The surface this binder covers is a patch of loops and helical stretches that presents aromatic rings, arginines and exposed backbone. It belongs to a DUF2493 domain-containing protein from Acidihalobacter, of which the sequence here may be a single domain.

Target sequence: MKRVLVAGGTSDNAHSRVYHALYSVHERWSIGCVMHGGSSETDSLAQAWADQQGIPTEIYAAEWRRLGFAAGPARHGRIFDEGRPDLLVAFPGGRGTPDLVARARASGVPILDLRAARVG

The starting design, a helical minibinder of 69 residues: MRKILKVVRGIPDPKVRRKQLRKLLAGPKSVAEVRAIIGEALRKVDSVTGDKLNDAFMDYLDEEEAKAQ

Here is the predicted structure of the unmutated complex.
């Protein structure tokens, strides 16, 4: 069972893209947990998909009140240090997505990078 | 500041909310002044609201960079 981190923002056809990608990943690798940041359109769609499948989720909320501008980087640190994803699925959009991709690369976490609007 | 908090707390549609925040940040203030205002606002909001506020600030920064070019 894979721990799958989902990242992205708002984009055209987000519902279709998120659902399609998560079904495909689930079919091939059996998703056991969906991790997300809890705020973007992509996060909401991943949550809804996981709920439909009966798959547990982990929401990593940023602590803006406590940490101010440091809350974003701290959330991304907790995601990798505590959440330990097996795979990052990156969708278009989201201001934090590039940092999550960089951290996945640094940690050796495989990336399914879907940020291009279309391939070919 | 007070207008920023009103927008982030009072507008449920995320596309409208983000657009209104961009309008409020546009103006004669320096980048440093805007950053100080956003930093203060971030310490007064919940996690979801803070995410939206930070996104709007990053939009603002991109727009300011584009104007400088």

The structures and binding changes described here are what a computational model predicts, and none has been observed in an experiment.

At the start, the binder's third helix lies against target W64 and F69, while its fourth runs past target S39, A62, W64, F69, R75 and R95. Each round makes substitutions in the binder and compares the result with the baseline, the best design up to that point.

What does E40Q/K52R do to predicted binding?

Prediction: It strengthens binding. Position 40, in the third helix, has no lasting contact with the target as glutamate or glutamine. In the fourth helix, K52 hydrogen-bonds to the backbone of target S39, and arginine gives up that bond. Elsewhere, binder R43 comes to rest against target G68. Removing a negative charge may help R43 settle, but the contacts do not clearly explain the gain, and neither substitution is tested alone. Both enter the baseline.

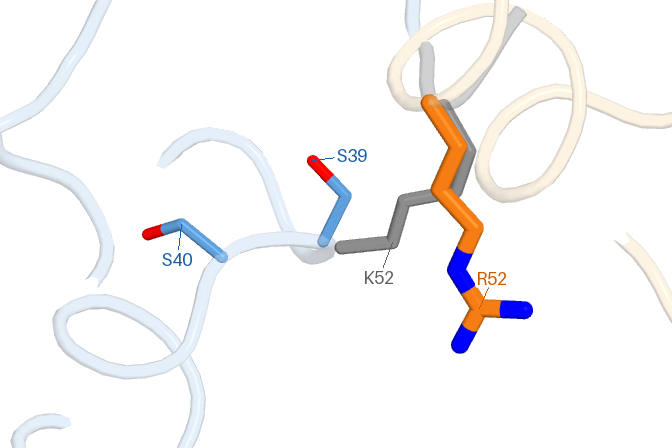
K52R near target S39 and S40, with the old side chain gray, the new one orange and the target's residues blue. Throughout, dashed lines are the polar contacts of just the one model drawn; the discussion ignores those that don't recur across predictions.

Is the I38Y variant predicted to be a stronger binder than the baseline?

Prediction: No, weaker. I38, in the third helix, packs against target F69, whereas tyrosine only grazes it. A long ring with a polar tip probably fits this spot less well than a compact, branched side chain. Binder R18 also moves away from target R95, but easing that like-charge pairing evidently does not compensate. I38 stays.

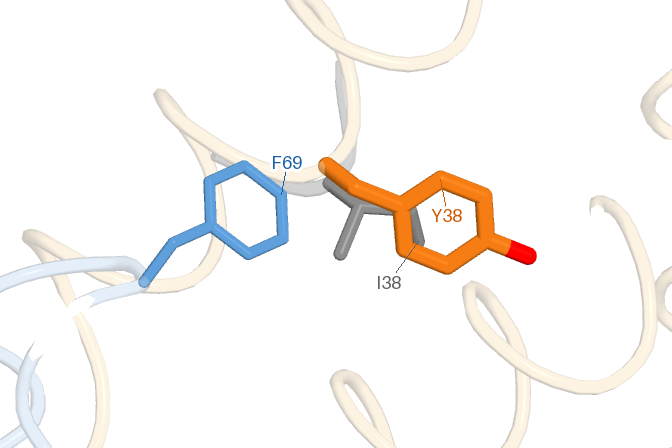
I38Y beside target F69.

Does D51F render the binder less effective at binding the target in the model?

Prediction: Yes, far less effective. From the fourth helix, D51 hydrogen-bonds to target S39 and W64, packs against both, and forms a salt bridge with target R75. With phenylalanine, the model finds no reliable placement for the binder. A bulky nonpolar ring can supply neither the charge nor the hydrogen bonds, so the substitution likely removes a polar anchor. D51 is kept.

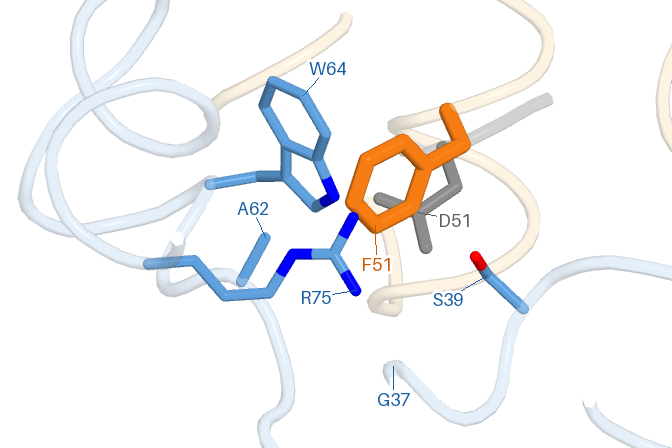
D51F among target G37, S39, A62, W64 and R75.

Assume N54L were introduced. Is binding to the target predicted to drop?

Prediction: Yes, it is predicted to drop. N54, a turn along from D51, rests on target W64. Leucine keeps that contact and reaches target F69, and binder R43 gains a hydrogen bond to the backbone of target R65. However, binder D51 loses its hydrogen bond to W64, and binder D55 slips off target R95. The added hydrophobic contact seems to come at the expense of its neighbors, and N54 remains.

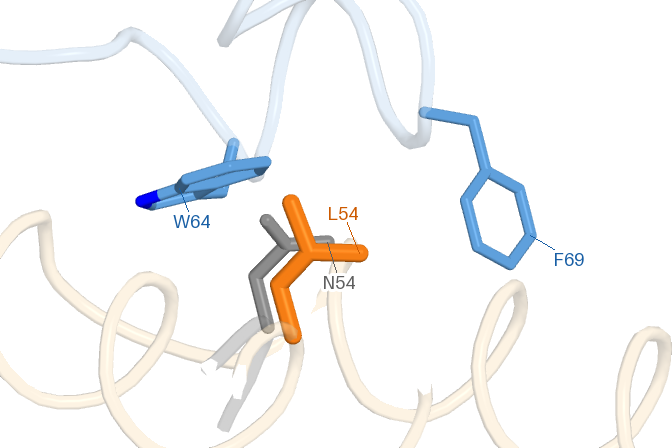
N54L next to target W64 and F69.

If we make S47D, do we lose predicted affinity?

Prediction: Yes, affinity falls steeply. At the start of the fourth helix, S47 hydrogen-bonds to the backbone of target A62, while its own backbone bonds to target W64. Aspartate preserves the bond to W64 but merely leans on A62. A serine hydroxyl can donate a hydrogen bond to a backbone carbonyl and a charged carboxylate cannot, which probably accounts for the loss. The baseline keeps S47.

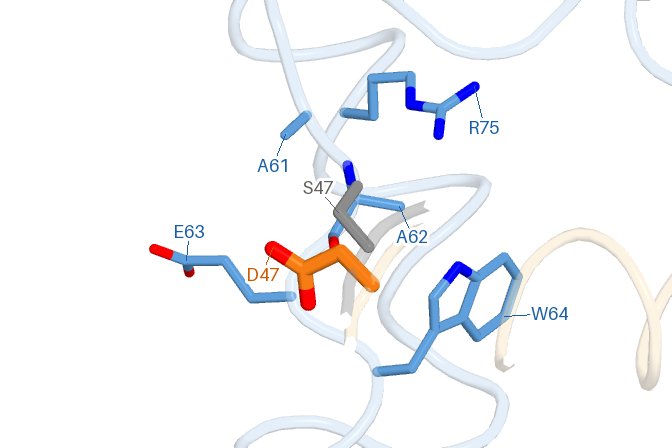
S47D with target A61, A62, E63, W64 and R75.

Does the K15R variant retain, exceed or fall short of the baseline's predicted binding?

Prediction: It retains it. In the baseline, K15 of the second helix touches target T10 and forms a salt bridge with target D12. Arginine keeps the salt bridge and lets go of T10. Either positive side chain appears adequate here, and with nothing gained, K15 stays.

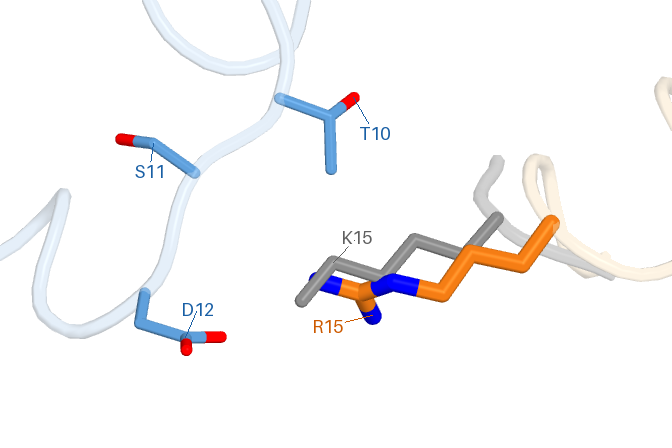
K15R near target T10, S11 and D12.

What does N54E do to binding in the model?

Prediction: It weakens binding. Glutamate packs on target W64 just as asparagine does, so the contacts offer no explanation. A further negative charge near binder D51 and D55 may be unwelcome. Since leucine also fares worse, the position seems to suit a short, neutral, polar side chain, and asparagine is retained.

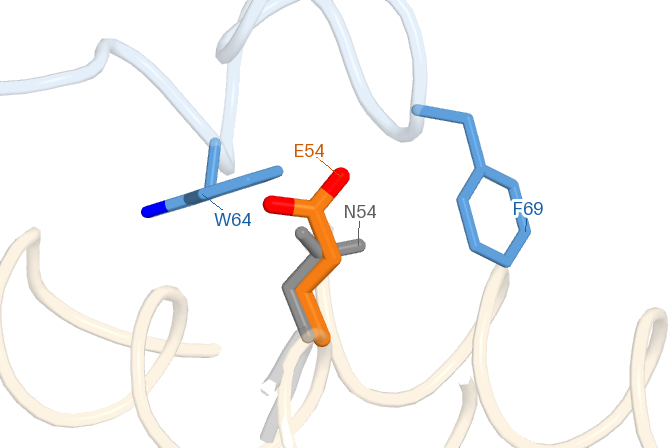
N54E beside target W64 and F69.

Is R43Q/G50F expected to be a stronger binder than the baseline?

Prediction: No, far weaker. R43, in the third helix, lies against target R65 and G68 and hydrogen-bonds to the backbone of target R66. G50, in the fourth, just brushes target W64. The variant cannot be placed on the target with any confidence. A ring may crowd W64 where glycine leaves room, and glutamine may not replace the arginine's contacts, but the two effects cannot be separated. Neither substitution is kept.

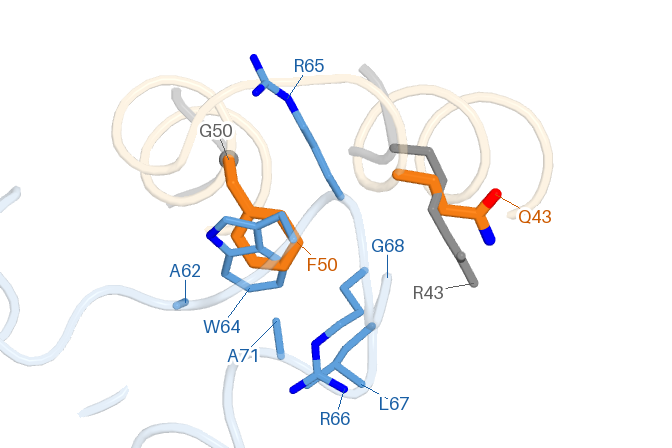
R43Q/G50F laid onto the earlier design's pose, with target A62, W64, R65, R66, L67, G68 and A71.

Does L42M/R43N render the binder less effective in the model?

Prediction: Yes, less effective. L42, in the third helix, packs on both target W64 and F69, and methionine keeps these contacts while adding target G68. The short asparagine at 43 loses the hydrogen bond to target R66 and only skims target W64 and R65. That shortened reach is a plausible cause, though methionine may contribute. The baseline is unchanged.

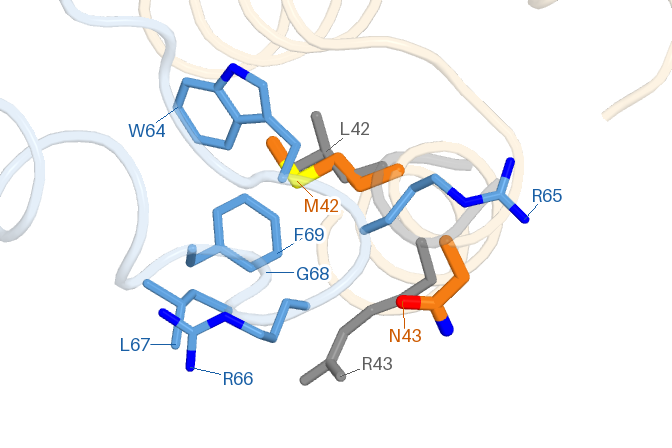
L42M/R43N against target W64, R65, R66, L67, G68 and F69.

Assume Q20F were introduced. Is binding predicted to drop?

Prediction: No, it is predicted to rise. Position 20, in the second helix, makes no persistent target contact before or after. Elsewhere, binder R43 gains a hydrogen bond to the backbone of target R65, and binder R18 no longer sits close to the like-charged target R95. Phenylalanine may act indirectly by adjusting how the binder's helices sit together, although each of those shifts has also appeared in a losing variant. Q20F joins the baseline.

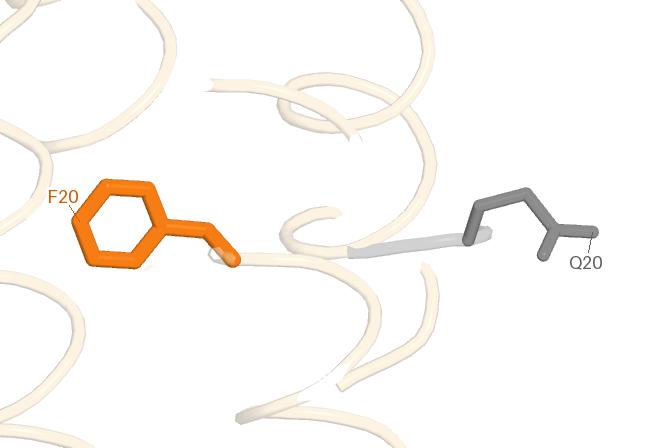
Q20F with the old binder laid onto the new pose, and no target residue close enough to be drawn.

If we make F57A/D59E, do we lose affinity in the model?

Prediction: Yes, affinity falls sharply. Both positions lie in the fourth helix. Alanine still touches target F69, as F57 does, but offers much less surface, and binder M58 now contacts F69 too. D59 forms a salt bridge with target R95, whereas the longer glutamate hardly reaches a contact despite having the same charge. Thinner packing, the lost bridge or both could be responsible, and the pair is discarded.

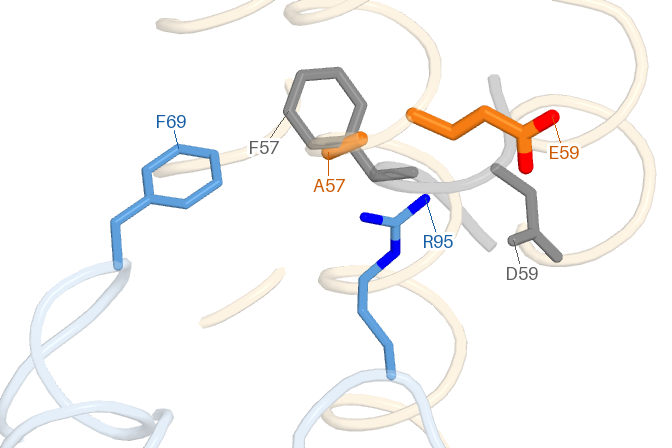
F57A/D59E with target F69 and R95.

Does R35E/L42V retain, exceed or fall short of the baseline's computed binding?

Prediction: It falls short. Position 35, in the third helix, packs on target F69 as either arginine or glutamate, but the reversed charge forfeits any attraction between a cation and that ring. Valine at 42 touches target W64 and G68 without reaching F69, and binder D51 stops packing on W64. Valine may be too short to span both rings, though the charge reversal could also matter. R35 and L42 stay.

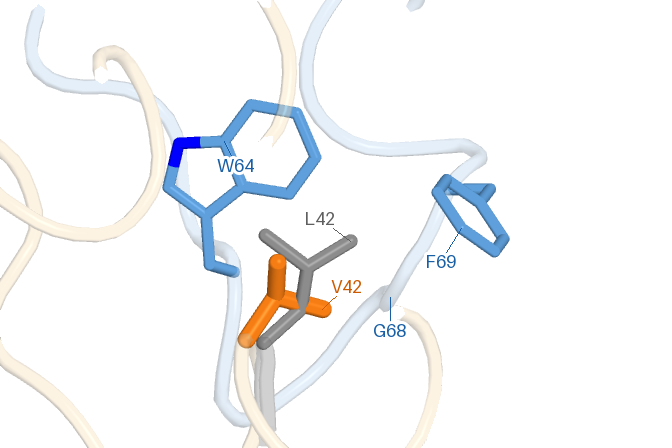
L42V near target W64, G68 and F69.

What is G39E/D55W predicted to do to binding?

Prediction: It weakens binding. G39, in the third helix, is only in glancing contact with target F69, and glutamate packs against it. In the fourth helix, tryptophan keeps D55's contact with target R95 and adds target S40. Despite the extra contact, the variant puts a carboxylate against a nonpolar ring and removes one from beside an arginine, and either could be costly. Neither is adopted.

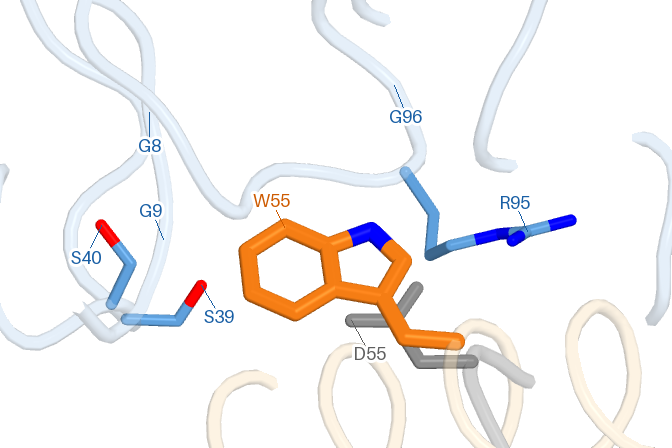
D55W among target G8, G9, S39, S40, R95 and G96.

Is the M58F variant a stronger binder than the baseline in the model?

Prediction: No, weaker. M58, in the fourth helix, packs on target R95, and so does phenylalanine, leaving no obvious cause in the contacts. An aliphatic chain may adapt to the arginine better than a rigid ring can. M58 remains.

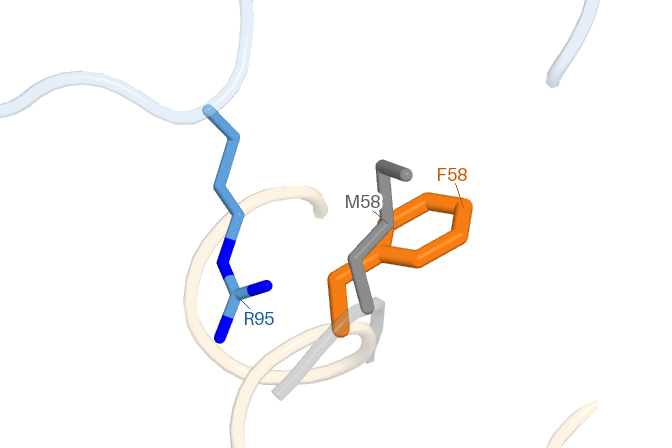
M58F beside target R95.

Does D55E render the binder less effective, as modelled?

Prediction: No, about equally effective. Glutamate rests on target R95 as aspartate does and keeps a negative charge nearby. Length appears to matter little between these two acids, and the baseline keeps D55.

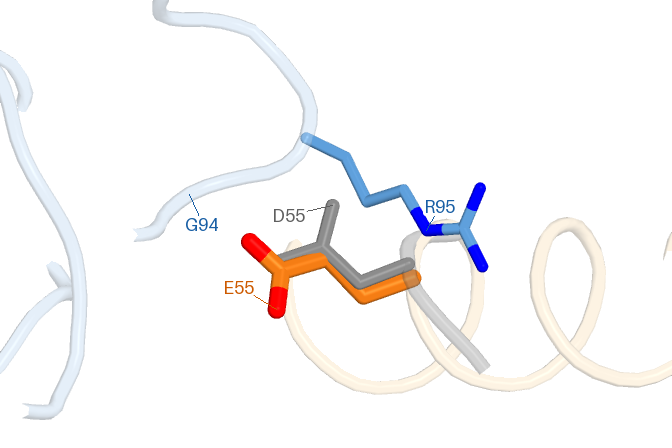
D55E next to target G94 and R95.

Assume F57L/L61E were introduced. Is binding expected to drop?

Prediction: No, it is expected to rise. Leucine at 57 maintains the packing on target F69, although binder I38 loses its contact with that ring. Position 61, further along the fourth helix, stays clear of the target as leucine or glutamate. Leucine may fit F69 better while keeping bulk that alanine lacks, or the added negative charge may suit this arginine-rich surface from a distance. The credit cannot be divided, and both enter the baseline.

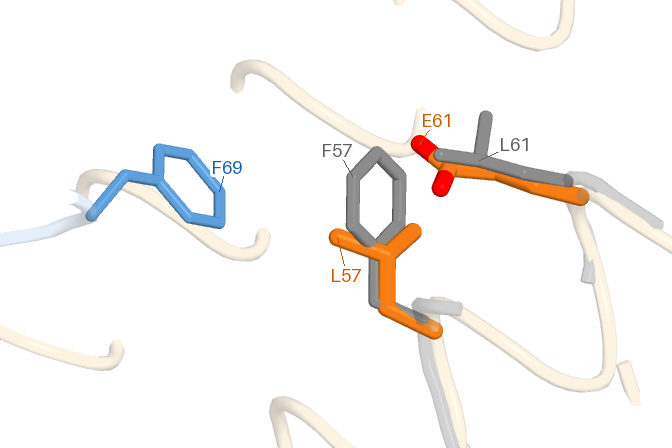
F57L/L61E with target F69.

If we make R43H/M58L, do we lose computed affinity?

Prediction: No, affinity is roughly kept. Histidine at 43 holds the hydrogen bond to the backbone of target R65 but gives up the bond to target R66 and the contact with target G68. Leucine at 58 packs on target R95 like methionine, consistent with a preference for aliphatic side chains there. The pair is tolerated, though the effects could offset each other, and it is not carried forward.

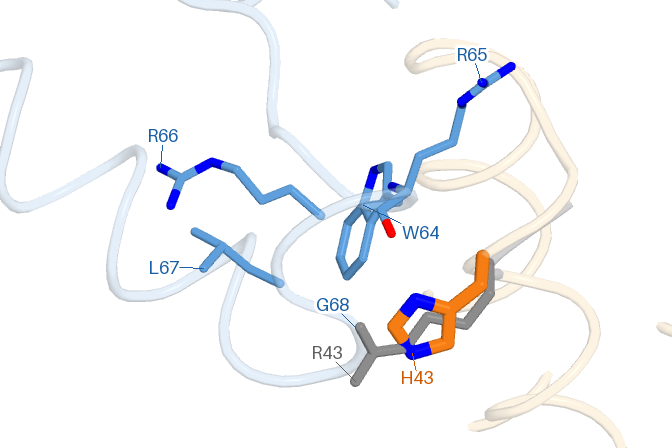
R43H alongside target W64, R65, R66, L67 and G68.

The best design overall carries Q20F/E40Q/K52R/F57L/L61E. It is predicted to bind far better than the starting design, with a confidently modelled interface.

Final sequence: MRKILKVVRGIPDPKVRRKFLRKLLAGPKSVAEVRAIIGQALRKVDSVTGDRLNDALMDYEDEEEAKAQ

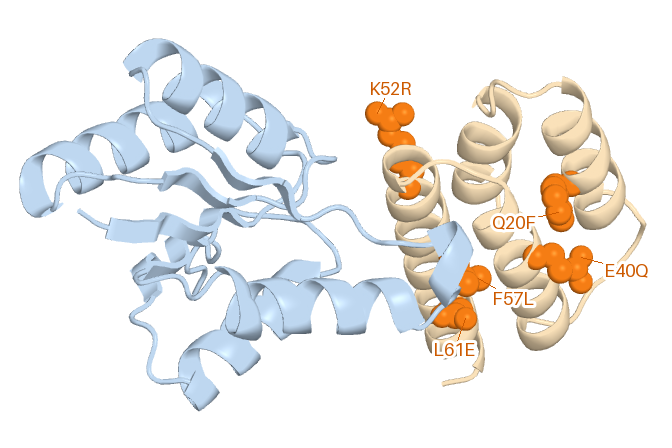
The whole final complex, with the target pale blue, the binder pale orange and the side chains that differ from the start as orange spheres.

The predictions favor a binder anchored by short polar side chains: aspartate at 51 for target S39, W64 and R75, serine at 47 for the backbone of target A62, and asparagine at 54 against W64. Around target W64 and F69 they favor moderately sized hydrophobic residues, with leucine at 42 and 57, isoleucine rather than tyrosine at 38, and R35 left in place. Binder V45 and R43 hydrogen-bond along the target stretch around R65, and histidine appears workable at 43. Target R95 is best met by an acid at 55, an aliphatic residue at 58 and the salt bridges from D59 and D62, though position 62 is never varied.

The predictions argue against aromatic rings at 38, 51 and 58, aspartate at 47, and leucine or glutamate at 54. Large rings at 50 or 55, alanine at 57 and glutamate at 59 are also suspect, but each appears only with a second substitution. Added contact does not by itself improve predicted binding, and most of the retained substitutions make no steady contact with the target. The favored approach is to preserve the polar anchors and refine the residues around them.